The putative MTH538 TIR-like protein, shown here perhaps as only one of its domains, poses a mixed chemical problem. The face targeted here is built mostly from helices, and it sets positively charged arginines and a lysine beside exposed aromatic rings, a glutamate and a patch of small alanines. A binder has to answer charge with charge, cover the greasy parts, and avoid crowding either. The binder here is a nanobody, a single antibody domain that makes contact through three loops, CDR1, CDR2 and CDR3. Every effect on binding described below comes from how a structure prediction model rates the modelled interface; nothing was measured.

The target's sequence: MVPRPRFTADVSAISWNTGHRLTLTTWDGTKVTKHVFLSFVEEDLELVRLFRGQAKNKNSTLAFDDYSVKVPYNSVDAGYIRSRITEKIRAASTTICLIGSSTSTSQWVAWEIEKSVALGNKVIGVRLSSSANHRVPAALTAARATVLSWNIDQIVREIG

The starting nanobody: EVKLVESGGGLVQPGGSLRLSCAASGSISSFQFVGWYRQTPGKQRDLVADIDSDGFTDYGDSVKGRFTISRDNTKNTVYLQMNSLKPEDTAVYYCYGTLSGRGKYWGQGTQVTVSS

Residues are numbered sequentially along each chain as shown, not by an antibody scheme. In the starting model, CDR2 carries most of the charge: the binder's D50 pairs with the target's K115, D52 and D54 with R82, and D58 with R90 and K115. F56, also in CDR2, lies against G79 and R82. From CDR1, Q32 and F33 cover W111 and E114. CDR3 adds Y96 and K104 near A118 and V117.

Could F to L at position 56, Y to S at position 59 and Y to I at position 96 together boost binding to the target? No, the trio is predicted to reduce it severely. In the template, F56 covers G79 and R82, Y59 only grazes R90, and Y96 hydrogen-bonds to the backbone of A118. The model settles on no reliable arrangement for the variant, so the new contacts can't be read. One plausible factor is that I96 has no polar side-chain group to replace the tyrosine's hydrogen bond, but the three edits can't be separated. The template stays as it was.

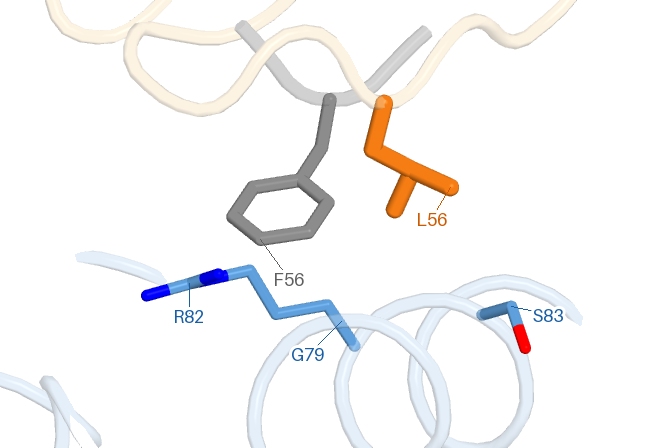
F to L at position 56 of the binder, near the target's G79, R82 and S83, with the old side chain gray, the new one orange and the target blue. Dashes in these pictures mark polar contacts in a single prediction; the text goes by what most predictions agree on, which may be fewer bonds.

Is D to T at position 54 an upgrade over the template? Yes, it's a predicted upgrade, and a plain one. This CDR2 residue starts out in a salt bridge with the target's R82; as threonine it simply rests against that arginine. Losing a salt bridge would normally look like a cost. Perhaps the charge is dispensable here because D52 also pairs with R82, and one acid fewer eases the crowding of negative charge in CDR2. T54 is carried forward.

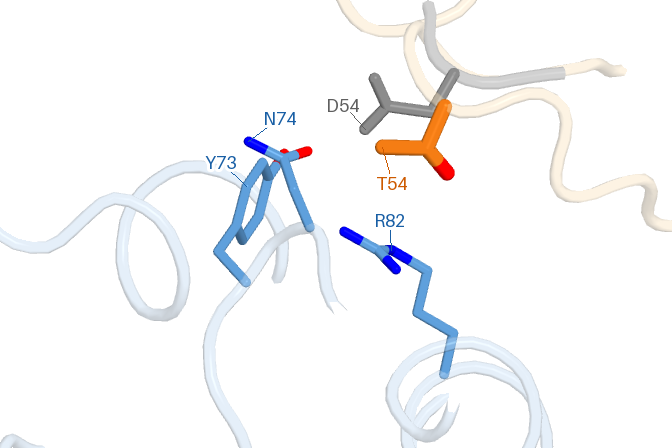
D to T at position 54 of the binder, with the target's Y73, N74 and R82.

What is the expected affinity change for D to I at position 52? A large decrease. D52, in CDR2, does two jobs in the template: a salt bridge with the target's R82 and a hydrogen bond to W111. I52 can do neither, and in the model it sits against E114, K115 and A118 instead, with the whole binder posed differently. The likely reason is that a greasy side chain leaves R82 without its charged partner. D52 stays in the template.

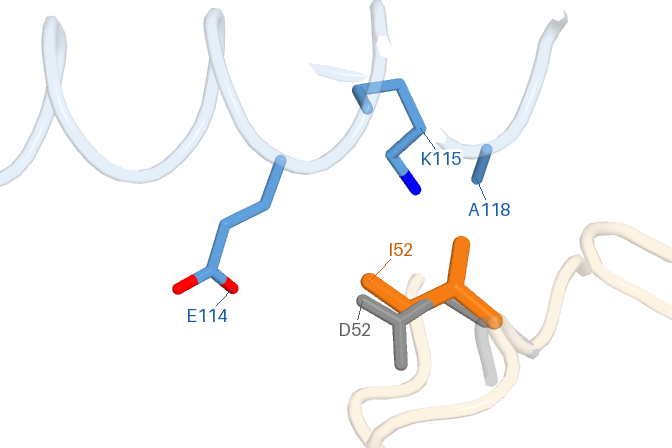
D to I at position 52, the old binder laid onto the new pose, with the target's E114, K115 and A118.

Could F to Y at position 56, G to D at position 101 and G to R at position 103 weaken the interaction with the target? Yes, the combination is expected to weaken it greatly. In the current template, F56 covers R82, S83 and W111, while the two CDR3 glycines only skim the target, G101 near E114, A138 and A142, and G103 near A142. No trustworthy pose emerges for the variant. D101 would bring a negative charge close to the target's E114, which may contribute, though the tyrosine and the bulky arginine are equally open to blame. None of the three is kept.

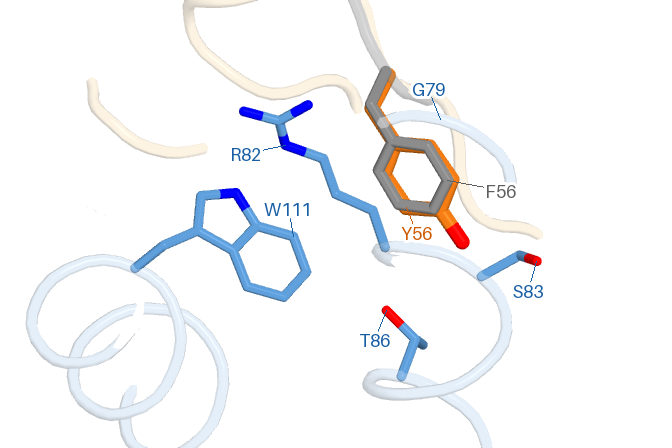
F to Y at position 56 of the binder, surrounded by the target's G79, R82, S83, T86 and W111.

Would a design with D to N at position 50 outcompete the template for the target? No, it would plausibly lose, and by a wide margin. D50 sits in CDR2 and forms a salt bridge with the target's K115. Asparagine is nearly the same size and still hydrogen-bonds to K115, and the binder's K104 even gains a hydrogen bond to the backbone of V117. What has gone is the negative charge, so the lysine probably needs a true ionic partner here. D50 remains.

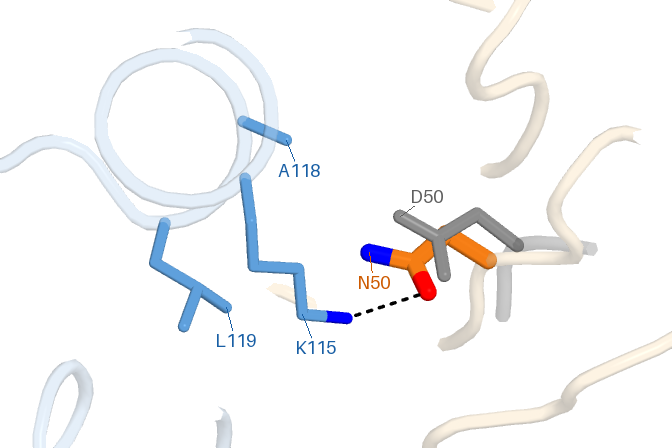
D to N at position 50 of the binder, facing the target's K115, A118 and L119.

After S to N at position 100, does the binder attach to the target better than before? No, it's predicted to attach about as well as before. S100 is a CDR3 residue that just brushes the target's E114; N100 brushes E114 and A110. Nearby, the binder's T98 picks up a hydrogen bond to E114. Swapping one small polar side chain for another at the fringe of the interface probably changes too little to matter. The template keeps S100.

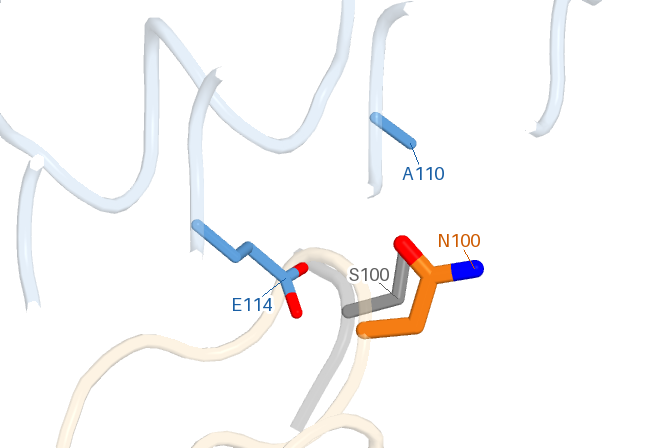
S to N at position 100 of the binder, beside the target's A110 and E114.

Could Q to F at position 32, Y to N at position 96 and R to S at position 102 together boost binding? Yes, the set likely gives a plain boost. In CDR1, Q32 hydrogen-bonds to the target's Y73 and lies on W111 and E114; F32 covers all three and A110 as well. In CDR3, Y96 and R102 were only grazing A118 and A142, and their replacements make no steady contact. T98 now rests on E114, while Y37 loses its hydrogen bond to the backbone of A118 and D58 loses its packing on K115. An aromatic ring suits the neighboring Y73 and W111, which may explain part of the gain, but the edits were never tested apart. All three are carried forward.

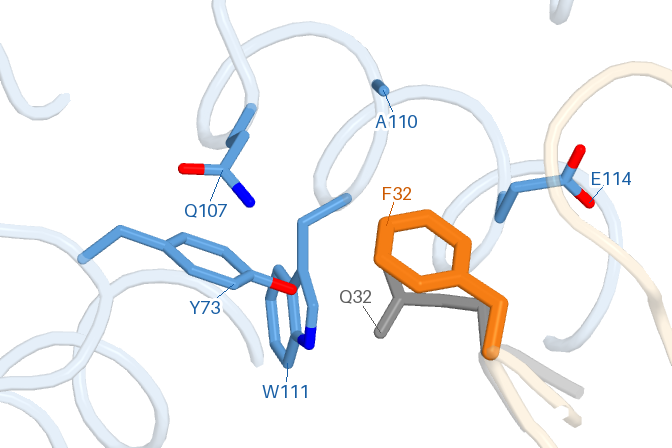
Q to F at position 32 of the binder, with the target's Y73, Q107, A110, W111 and E114.

Is Y to L at position 59 an upgrade over the template? No, it's a predicted sideways move. At the edge of CDR2, Y59 reaches the target's R90 through a hydrogen bond from its own backbone, not its side chain. L59 merely grazes R90, while the neighboring D58 regains its packing on K115. Since the tyrosine's ring made no steady contact, its loss probably costs little. Y59 stays.

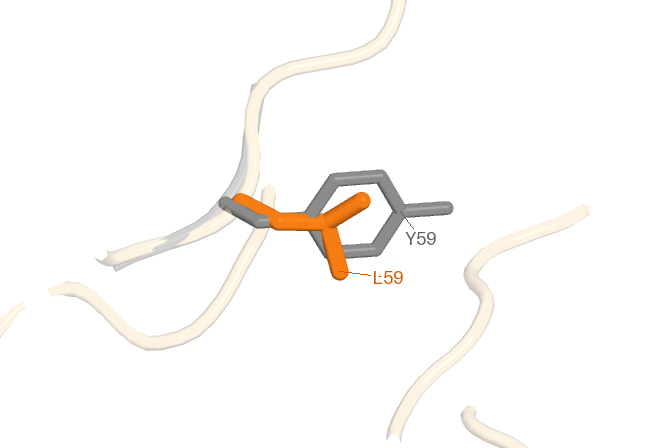
Y to L at position 59 of the binder, where no target residue lies close enough to be drawn.

What affinity change is expected for T to D at position 54, which restores the starting residue within the current template? A large decrease. D54 recovers its salt bridge with the target's R82, and Y37 recovers its hydrogen bond to the backbone of A118. Yet F32 loses its packing on Y73 and W111. As before, a fourth acid in a CDR2 that already holds D50, D52 and D58 may crowd negative charge together for little return. T54 is retained.

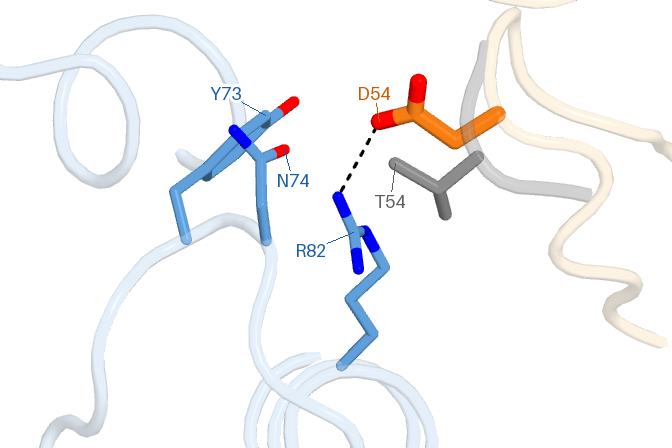
T to D at position 54 of the binder, with the target's Y73, N74 and R82.

Could F to W at position 33 weaken the interaction? Yes, it likely weakens it greatly. F33, in CDR1, covers the target's W111, E114 and K115. W33 keeps E114 and reaches A118, but lets go of W111 and K115. Around it, T54 moves onto Y73 and F32 comes off that same tyrosine. Tryptophan is greasy and aromatic too, so size is the likelier trouble: the larger ring system seems to disturb a snug fit. F33 stays in the template.

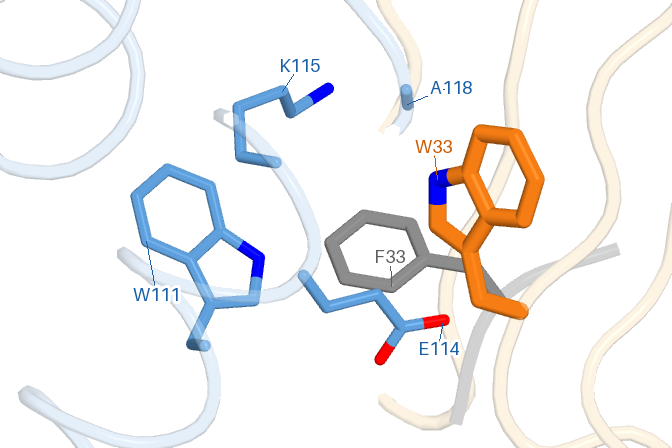
F to W at position 33 of the binder, among the target's W111, E114, K115 and A118.

Would a variant with D to S at position 52, S to R at position 53 and F to R at position 56 outcompete the template? No, plausibly it would lose badly. All three positions are in CDR2: D52 pairs with the target's R82 and hydrogen-bonds to W111, S53 grazes Y73, and F56 covers R82, S83 and W111. The variant's pose is too uncertain to interpret. Still, the set removes an acid and adds two positive charges close to R82, so repulsion is a reasonable suspect. The template is unchanged.

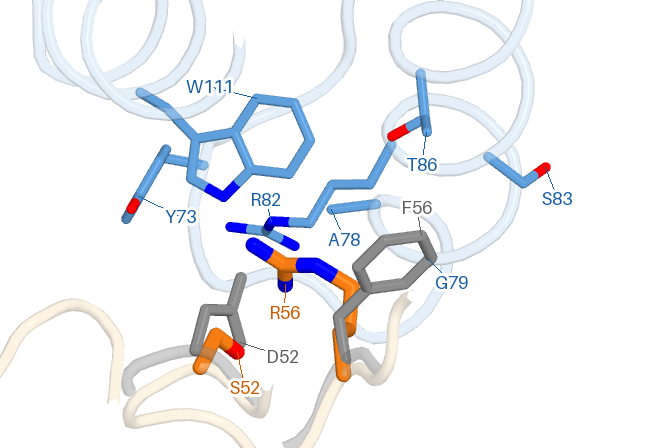
F to R at position 56 and D to S at position 52, the variant laid onto the earlier design's pose, near the target's Y73, A78, G79, R82, S83, T86 and W111.

With D to L at position 52, D to Y at position 58 and G to I at position 103, does the binder attach better than before? No, it's predicted to attach far less well. D52 serves R82 and W111 on the target, D58 forms salt bridges with R90 and K115, and G103 in CDR3 barely meets A142. Again the model offers no firm pose. Two acids disappear from a site rich in positive charge, which probably hurts, although I103 can't be ruled out as a contributor. All three original residues stay.

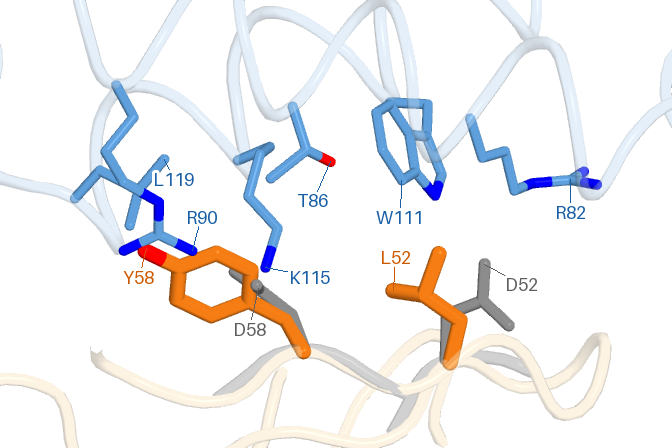
D to Y at position 58 and D to L at position 52, the variant laid onto the earlier design's pose, with the target's R82, T86, R90, W111, K115 and L119.

Could F to M at position 32 boost binding? Yes, a plain boost is predicted. The CDR1 side chain gives up Y73 but still covers the target's A110, W111 and E114. Elsewhere, D58 packs on K115 again, and G101 gains a hydrogen bond from its backbone to E114. Methionine is greasy like phenylalanine but slimmer and more flexible, so it may cover W111 while letting the neighboring loops settle closer. M32 joins the template.

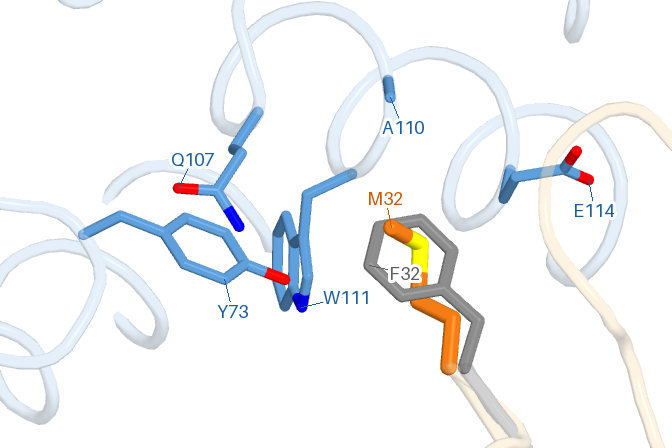
F to M at position 32 of the binder, with the target's Y73, Q107, A110, W111 and E114.

Is the combination of M to L at position 32, F to I at position 56 and S to R at position 100 an upgrade over the template? No, it's a steep predicted downgrade. M32 covers the target's A110, W111 and E114, F56 covers R82, S83 and W111, and S100 skims A110, E114 and A139. The variant's pose is unresolved. I56 gives up the aromatic ring next to R82 and W111, a plausible loss, but the contacts can't show which edit does the harm. The template stands.

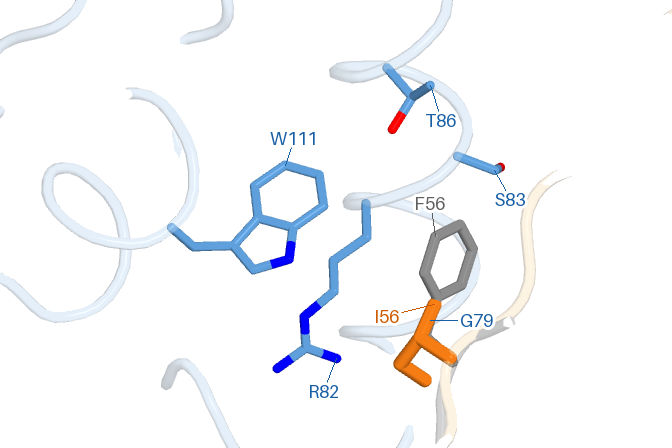
F to I at position 56 of the binder, near the target's G79, R82, S83, T86 and W111.

What change in affinity is expected when F to W at position 33, S to G at position 53 and S to Y at position 100 are combined? A large decrease. F33 lies on the target's W111, E114 and K115, S53 only touches the edge of Y73, and S100 skims A110, E114 and A139. No dependable pose is available here either. W33 was also predicted to be very costly alone, so its bulk probably matters again; what G53 and Y100 add is unclear. The template keeps its original residues at all three positions.

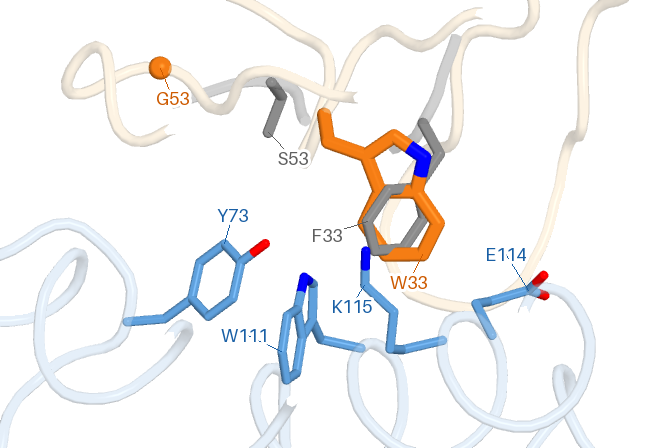
F to W at position 33 and S to G at position 53 of the binder, with the target's Y73, W111, E114 and K115.

The best design overall is therefore the template carrying M32, T54, N96 and S102, predicted to bind far better than the starting nanobody: EVKLVESGGGLVQPGGSLRLSCAASGSISSFMFVGWYRQTPGKQRDLVADIDSTGFTDYGDSVKGRFTISRDNTKNTVYLQMNSLKPEDTAVYYCNGTLSGSGKYWGQGTQVTVSS

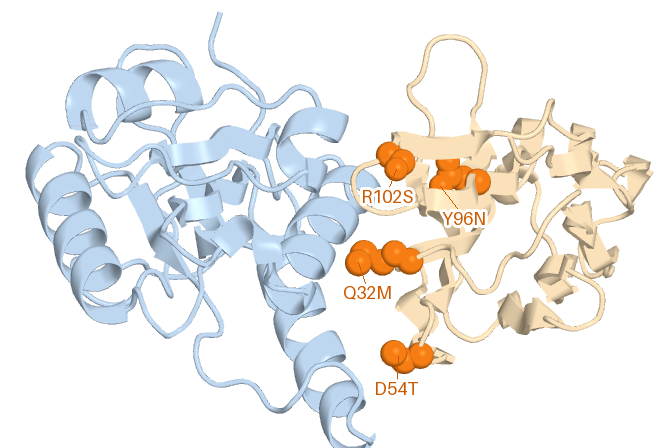
The whole final complex, with the target pale blue, the binder pale orange and the side chains that differ from the start shown as orange spheres.

What does this target want from a binder? The predictions favor true acids in CDR2 at three positions: D50 for K115, D52 for R82 and W111, and D58 for R90 and K115. The case is strongest for D50 and D52, where single edits were costly; D58 was changed only alongside others. More acid is not better, though, since position 54 favors a small, uncharged threonine over aspartate in both directions tested.

In CDR1, position 33 favors phenylalanine over the bulkier tryptophan, and position 32 favors a flexible, greasy methionine over phenylalanine. In CDR2, F56 looks worth keeping, since every design that replaced it fared far worse, but other edits were always present. Position 59 tolerates leucine, and position 100 tolerates asparagine. N96 and S102 arrived with a better design without being tested alone. As for what to avoid, the predictions warn against neutralizing D50 or D52 and enlarging F33, and they advise caution with charge or bulk at the CDR3 glycines.